Editing an antibody Fv against a bacterial DUF7660 domain-containing protein

This site on a bacterial DUF7660 domain-containing protein mixes aromatic and aliphatic side chains with many carboxylates, spread over helices and loops. A binder has to cover the nonpolar surface while accommodating acidic neighbors that are costly to remove from water.

Target sequence: MSGSDDLDELLERVNDEQSFIAFIQALGADFALERTMNEPLSPYGLGALGWENGSVDAFLEAAGAWAIDSSRLVGADVSSANVWQRCASILLAGKFYE

Starting Fv: VH: EVQLVQSGAEVKKPGSSVKVSCKASGGSLRHQTFSWVRQAPGQGLEWMGVIIGMLGIINYAQKFQGRVTITADESTSTAYMELSSLRSEDTAVYYCARAVGIRRPGSLAYWGQGTLVTVSS VL: NFMLTQPHSVSESPGKTVTISCTRSSGDIDDNDVQWYQQRPGSAPTTVIYENNKRPSGVPDRFSGSIDSSSNSASLTISGLKTEDEADYYCQSADDSRYIVVFGGGTKLTVL

This is the structural model for those sequences.
């Protein structure tokens, strides 16, 4: 399984501190893998695994923005089974959400 | 690399429906944002609707409200647009287009090849 | 809710510079990014400018985009005009808070 598909599967299983820690470690490993792949960037500056936010400040801003946007939307498919999964979803948004 | 491959041309009668598919490469559909845009012969580009990844938001242009349905099938990496109650003025090339980012619908970086839908009696 | 107005056609000679305007009818042009697409007959549109003034890699630097707040408009400028630039050009913006996309009517560029 490649990058974001692996992270989505892990996210679905996040339900406690241990699975959340595993998710954080997988998210960090996904970034590290992209940096080692030496693939050409897309015409719009994206890496092979789709990281849009390559600095801590950009990552955290994106995660926060998604958290706010997802909390405001009636009927949005952002419900989480538990708080650990909600936090993992917010962190995953740090990768993509701009 | 991102590729969007659309289903083939269709000929439809007035009053029927058409469902155009758009198969995407380059990652999970839930992490991507797609718009559907059509172009009648000799006319300009007309936005029909968008599906926003990670939020699950679908929004339609007012002109098409009630007639258009946009869906996605993650297991096949395929987005769909269905237009019902077809009229002759719905004859157009239908495009899927993927946004550069996820958060905003407007930066359409990648375009499918287009699907000609002809509505005639 | 807003419209983007472009001239129907423009023409200019090879080697010269052309500017295609895109005027927003209501709200501020600065509120949302403007994109520009090139479309040749029988082909899908391709992006030449995104985020007001950025070029995707592979687009020649003779394509440039700009915003003019005082006229509430965006412009696509093509310098050193070549015959292969003959195409239809569309500006596009959005209302990101409402998830709405708006295209301009398109401009046919003829290179004489």
């Amino acid at each position: 399984m490649s990058g974001s598909d692996d992270l989505d599967e892990l996210l679905e299983r996040v339900n406690d501190e241990q699975s959340f820690i595993a998710f954080i470690q997988a998210l960090g490993a996904d970034f590290a893998l992209e940096r080692t792949m030496n693939e050409p960037l897309s015409p719009y500056g994206l890496g092979a695994l789709g990281w849009e936010n390559g600095s801590v400040d950009a990552f955290l801003e994106a995660a926060g923005a998604w958290a706010i946007d997802s909390s405001r939307l009636v009927g949005a498919d952002v419900s989480s089974a538990n708080v650990w999964q909600r936090c993992a979803s917010i962190l995953l948004a740090g990768k993509f959400y701009e | 690399e991102v590729q969007l491959v659309q289903s083939g041309a269709e000929v439809k009668k007035p009053g029927s429906s058409v469902k155009v598919s758009c198969k995407a490469s380059g990652g999970s559909l839930r992490h991507q944002t797609f718009s559907w845009v059509r172009q009648a012969p000799g006319q300009g580009l007309e936005w029909m609707g968008v599906i926003i990844g990670m939020l699950g938001i679908i929004n339609y242009a007012q002109k098409f409200q009630g007639r258009v349905t946009i869906t996605a099938d993650e297991s096949t990496s395929t987005a769909y647009m269905e237009l019902s109650s077809l009229r002759s003025e719905d004859t157009a090339v239908y495009y899927c287009a993927r946004a550069v980012g996820i958060r905003r619908p407007g930066s359409l970086a990648y375009w499918g090849q287009g699907t000609l839908v002809t509505v005639s009696s | 809710n807003f419209m983007l107005t472009q001239p129907h056609s423009v023409s200019e000679s090879p080697g010269k510079t052309v500017t295609i305007s895109c005027t927003r009818s209501s709200g501020d042009i600065d509120d949302n990014d403007v994109q520009w697409y090139q479309q040749r007959p029988g082909s899908a549109p391709t992006t030449v400018i995104y985020e007001n003034n950025k070029r995707p890699s592979g687009v020649p630097d003779r394509f440039s985009g700009s915003i003019d707040s005082s006229s509430n408009s965006a412009s696509l400028t093509i310098s050193g005009l070549k015959t292969e630039d003959e195409a239809d050009y569309y500006c596009q913006s959005a209302d990101d808070s409402r998830y709405i996309v708006v295209f301009g009517g398109g401009t046919k560029l003829t290179v004489l």

All structures and outcomes here are computed predictions, and none has been tested experimentally. Binder residues are marked VH or VL and numbered sequentially along each chain; residues without a chain label belong to the target. Each trial makes one edit to the parent, the best design so far.

The first trial is VH R103Y, in CDR-H3, where the arginine forms a salt bridge with Asp69 and lies against Tyr97 and Glu98. The calculation disfavors the edit. The variant cannot be placed reliably on the target, so its contacts are unknown, but a neutral ring is probably a poor substitute for a flexible cation between two acids.

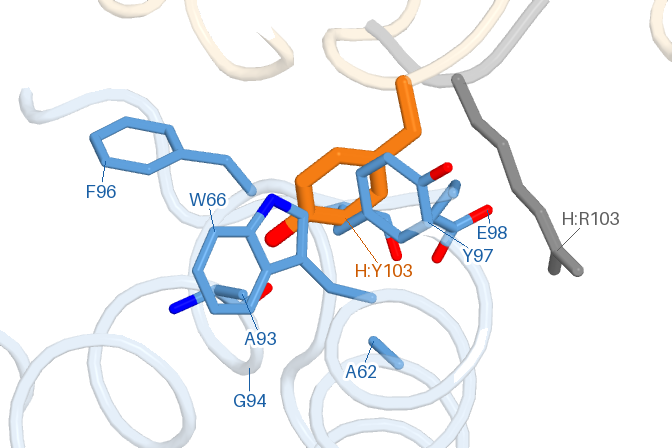
VH R103Y is overlaid on the parent's pose near Trp66, Tyr97 and Glu98, with the old side chain gray, the new one orange and target residues blue. Only one of the repeated predictions is pictured each time, with dashes for its possible hydrogen bonds; a bond that most other predictions lack is treated as absent in the text.

VH I102Y changes the neighboring isoleucine, which rests on Phe96. The result is about level with the parent, and the edit is not kept. Tyrosine retains Phe96 and also reaches Glu52, which suggests there is room here but little to gain from bulk alone.

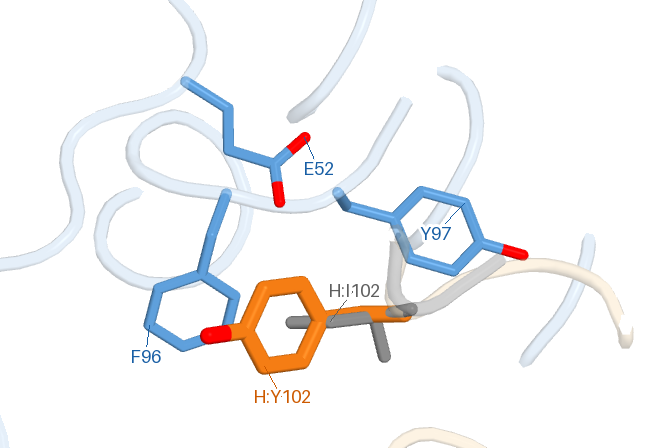
VH I102Y is shown with Glu52, Phe96 and Tyr97.

In CDR-H1, VH H31V replaces a histidine that hydrogen-bonds to Asp8 and touches Phe96. This edit is disfavored. No dependable pose emerges; a likely cause is that valine is shorter and its side chain cannot form the hydrogen bond.

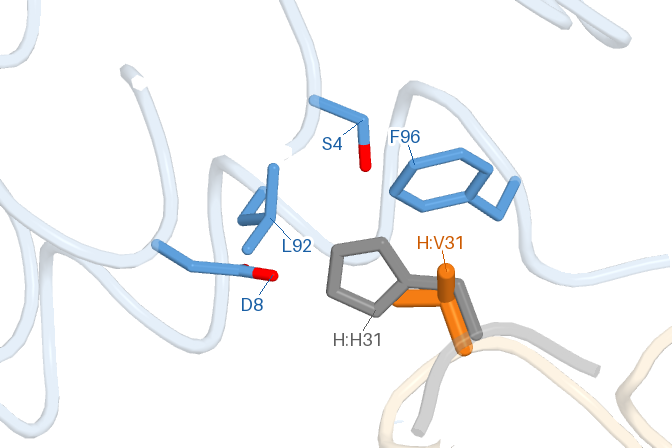
VH H31V is shown with Asp8, Leu92 and Phe96.

VH R103N returns to the arginine that meets Asp69, Tyr97 and Glu98. The calculation favors the parent over it, and the variant's placement is uncertain. With both an aromatic and a small polar replacement falling short, the position seems to need arginine's charge, its reach or both.

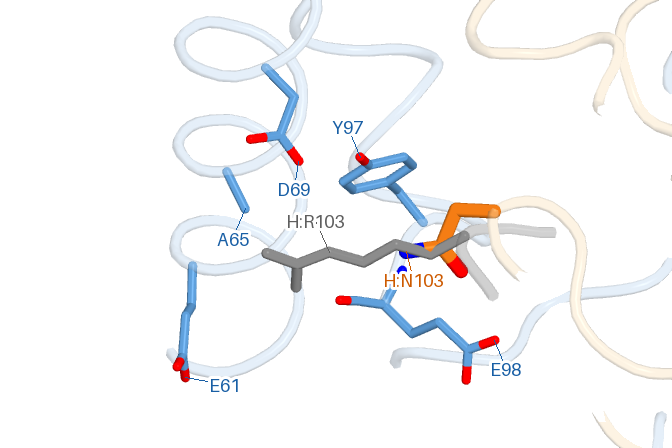
VH R103N is shown with Asp69, Tyr97 and Glu98.

VL S57F alters a CDR-L2 serine whose backbone hydrogen-bonds to the backbone of Pro43. It makes little difference, and serine stays. Phenylalanine preserves the bond and adds packing against Pro43, consistent with a contact that depends mainly on the backbone.

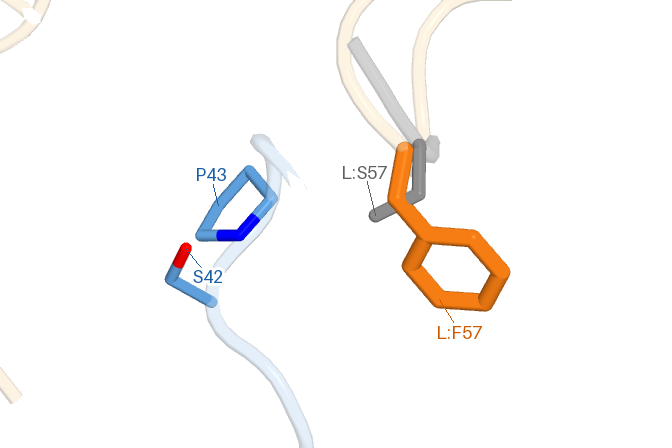
VL S57F is shown with Ser42 and Pro43.

Next door, VL P56F replaces a proline that sits against Tyr44. The edit is disfavored by the calculation. The modelled complex is too uncertain to interpret, though the larger ring may crowd Tyr44, or the loop may need proline's rigidity.

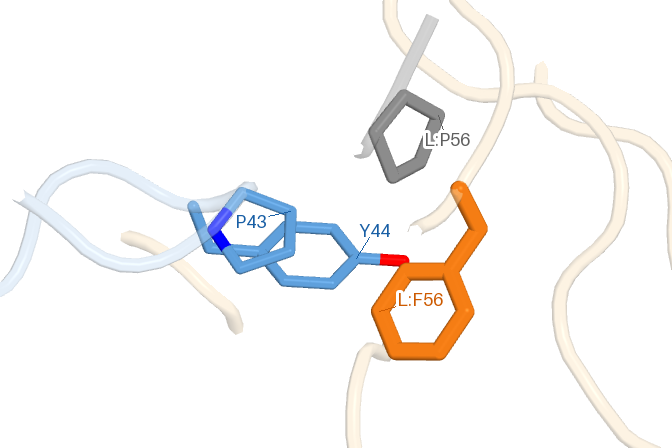
VL P56F is shown with Pro43 and Tyr44.

VH S28R changes a CDR-H1 serine that only grazes Ser4, Asp5 and Asp8. The calculation favors it, and the variant becomes the parent. Arginine lies along Asp5 and Asp8 and forms salt bridges with both. Its length and charge probably let it engage acids that serine could hardly reach.

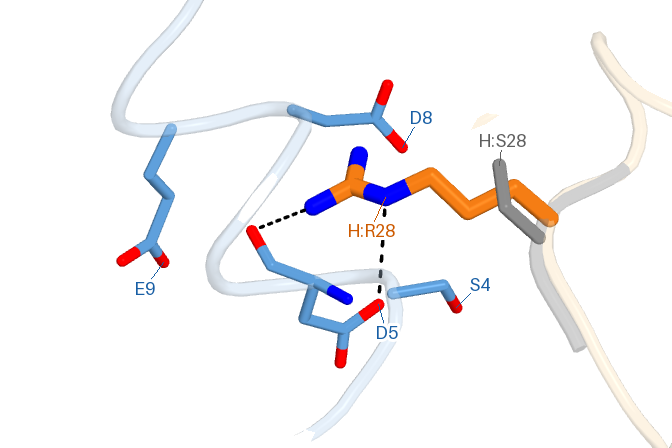
VH S28R is shown with Ser4, Asp5, Asp8 and Glu9.

In CDR-H2, VH L55I edits a leucine in contact with Trp66, Asp69, Ser70, Leu73 and Tyr97. The outcome is essentially unchanged, so leucine is retained. Isoleucine keeps Leu73 and Tyr97, gives up the other three and picks up Val78, while VH Met54 gains contact with Tyr97. These shifts may roughly cancel.

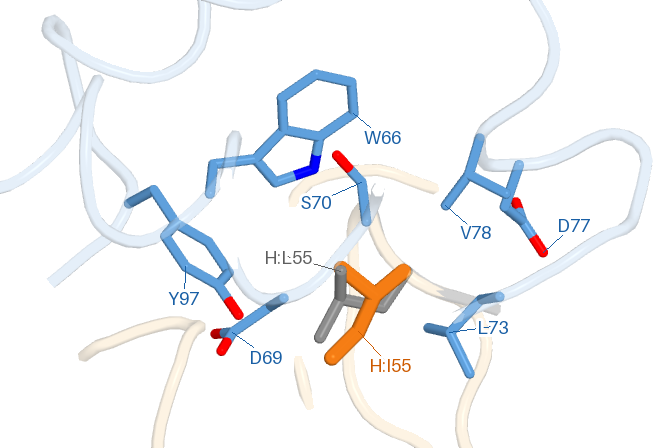
VH L55I is shown with Trp66, Leu73, Val78 and Tyr97.

VH I57E puts an acid in place of an isoleucine that touches only Leu73. It is neither favored nor disfavored, and is not carried forward. Glutamate still touches Leu73, perhaps through its methylene groups while its charge stays in water.

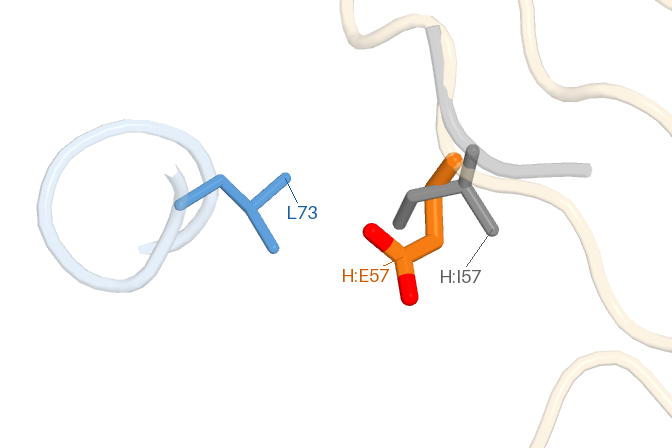
VH I57E is shown with Leu73.

VH G101R adds a side chain to a CDR-H3 glycine that just brushes Glu52. This edit is favored and joins VH S28R in the parent. The arginine forms a salt bridge with Glu52 and rests against Glu98. Elsewhere, VH Ala109 gains a backbone hydrogen bond to Tyr44, and VH Arg103 loses its salt bridge with Asp69. The gains apparently outweigh that loss, so the Asp69 bridge may not be the whole reason VH Arg103 resists replacement.

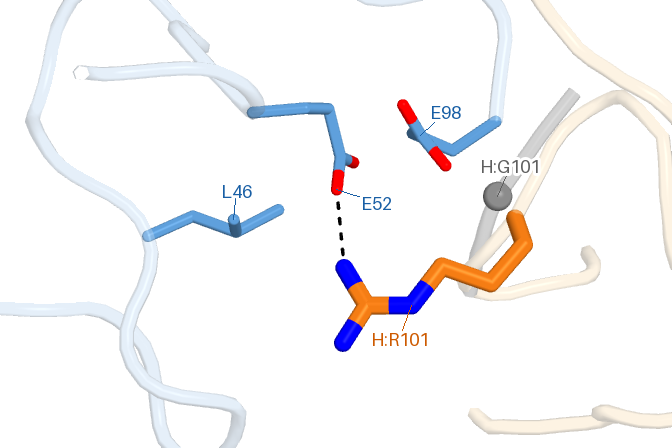
VH G101R is shown with Leu46, Glu52 and Glu98.

VH V100I enlarges a valine that leans on Tyr44. The calculation shows no clear preference, and valine remains. Isoleucine has the same partner, while VH Leu55 loses touch with Trp66. The extra carbon seems to be tolerated without adding anything useful.

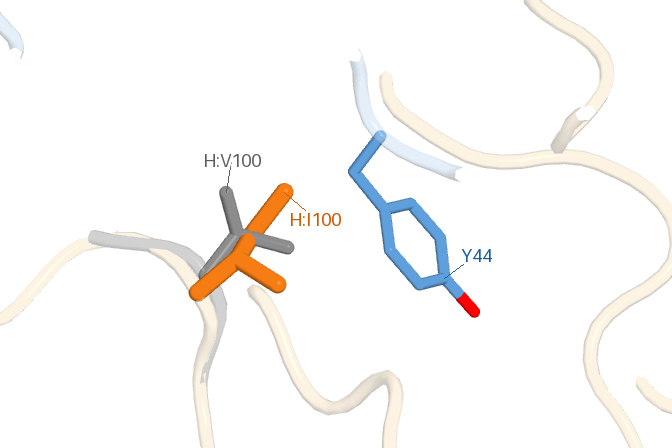
VH V100I is shown with Tyr44.

VH L55Y revisits the leucine lying among Trp66, Asp69, Ser70, Leu73 and Tyr97. It is strongly disfavored. Tyrosine keeps all these partners except Asp69 and hydrogen-bonds to Trp66, but the backbone hydrogen bond from VH Met54 to Trp66 disappears. Since isoleucine preserves that bond and is tolerated, the larger ring plausibly disturbs how the loop sits against the helix.

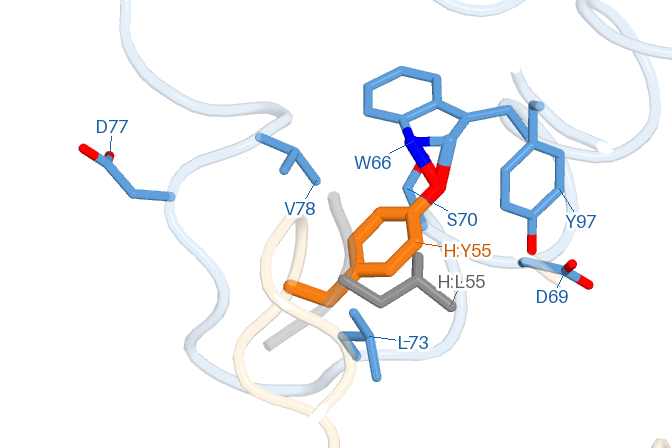
VH L55Y is shown with Trp66, Ser70, Leu73 and Tyr97.

VH Y110H swaps a CDR-H3 tyrosine that lies against Tyr44. The calculation disfavors the change. Histidine still touches Tyr44, but VH Ala109 and framework residue VL Thr47 both lose their hydrogen bonds to it, and VL Thr47 loses its packing too. The binder's tyrosine probably helps hold Tyr44 where both chains can engage it.

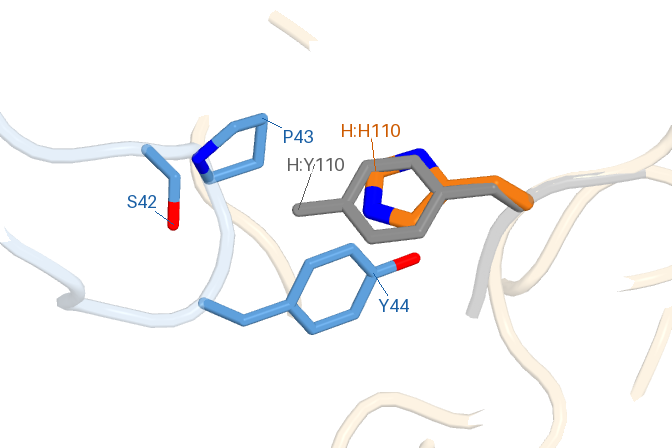
VH Y110H is shown with Ser42, Pro43 and Tyr44.

VH I102R replaces the isoleucine that, in the current parent, contacts Phe96 and Tyr97. The edit is favored and carried forward. Arginine keeps Phe96, leaves Tyr97 and forms a salt bridge with Glu52. In addition, VH Arg103 regains its bridge to Asp69, VH Met54 reaches Tyr97 and VL Tyr50 hydrogen-bonds to the Tyr44 backbone, while VH Leu55 loses Trp66. Tyrosine reached Glu52 without benefit, albeit in an earlier parent, so charge is the likely difference.

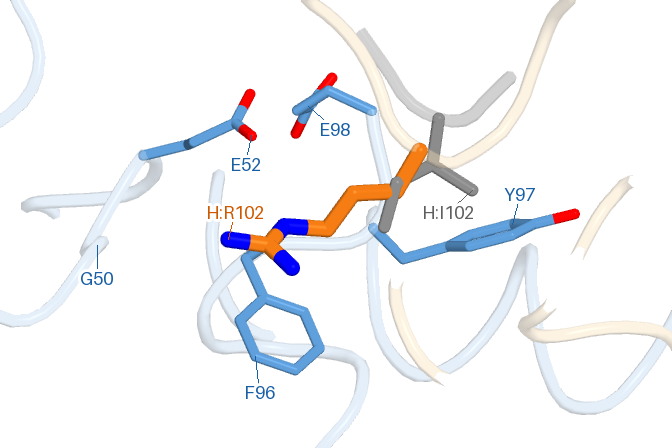
VH I102R is shown with Glu52, Phe96, Tyr97 and Glu98.

VH M54E changes the methionine that nestles among Trp66, Ala93, Phe96 and Tyr97 and makes a backbone hydrogen bond to Trp66. The calculation disfavors it by a wide margin and yields no trustworthy pose. Burying a carboxylate in this nonpolar patch, on an already acidic target, is the probable cost.

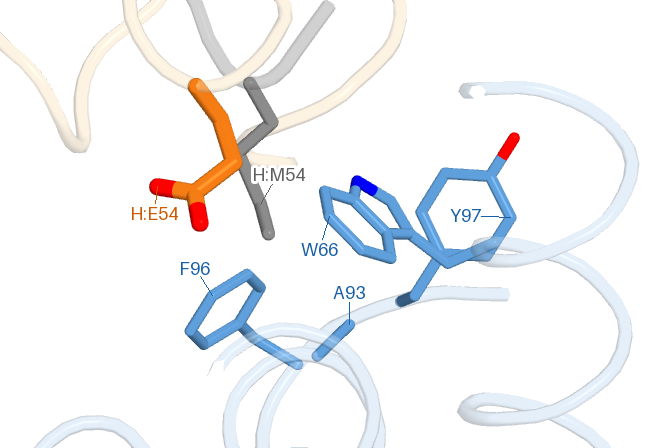
VH M54E is shown with Trp66, Ala93, Phe96 and Tyr97.

The best design overall carries VH S28R, G101R and I102R, with VL unchanged. It is strongly favored over the starting Fv, and its interface is predicted with confidence.

Final Fv: VH: EVQLVQSGAEVKKPGSSVKVSCKASGGRLRHQTFSWVRQAPGQGLEWMGVIIGMLGIINYAQKFQGRVTITADESTSTAYMELSSLRSEDTAVYYCARAVRRRRPGSLAYWGQGTLVTVSS VL: NFMLTQPHSVSESPGKTVTISCTRSSGDIDDNDVQWYQQRPGSAPTTVIYENNKRPSGVPDRFSGSIDSSSNSASLTISGLKTEDEADYYCQSADDSRYIVVFGGGTKLTVL

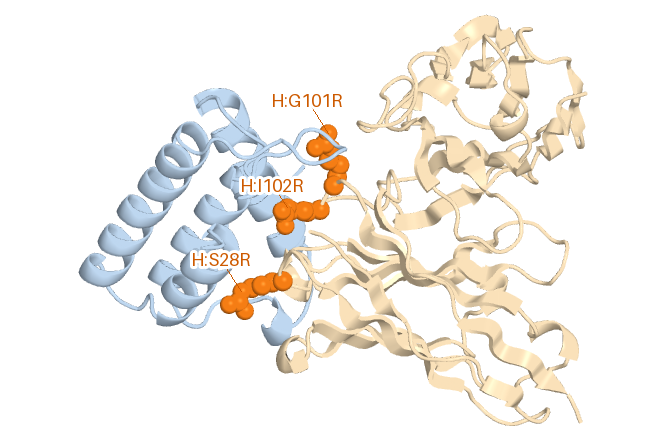
The whole final complex is shown with the target pale blue, the binder pale orange and the side chains from VH S28R, G101R and I102R as orange spheres.

The predictions favor a binder that covers this target's nonpolar patch and reaches the surrounding acids with long cationic side chains. Arginine suits VH 28 opposite Asp5 and Asp8, VH 101 and 102 at Glu52, and VH 103 between Asp69 and Glu98. On the patch, they favor methionine at VH 54 with its backbone bond to Trp66 intact, leucine or isoleucine at VH 55, and histidine at VH 31 spanning Phe96 and Asp8. Tyr44 provides another anchor, enclosed by VH Val100, Ala109 and Tyr110 and by VL Thr47, Tyr50 and Pro56.

The changes to avoid, by the same predictions, are above all an acid at VH 54 and tyrosine at VH 55, followed by neutral replacements for VH Arg103, valine at VH 31, histidine at VH 110 and a bulky ring at VL 56. VH 57, VH 100 and VL 57 each tolerate the one substitution tried, with no predicted gain.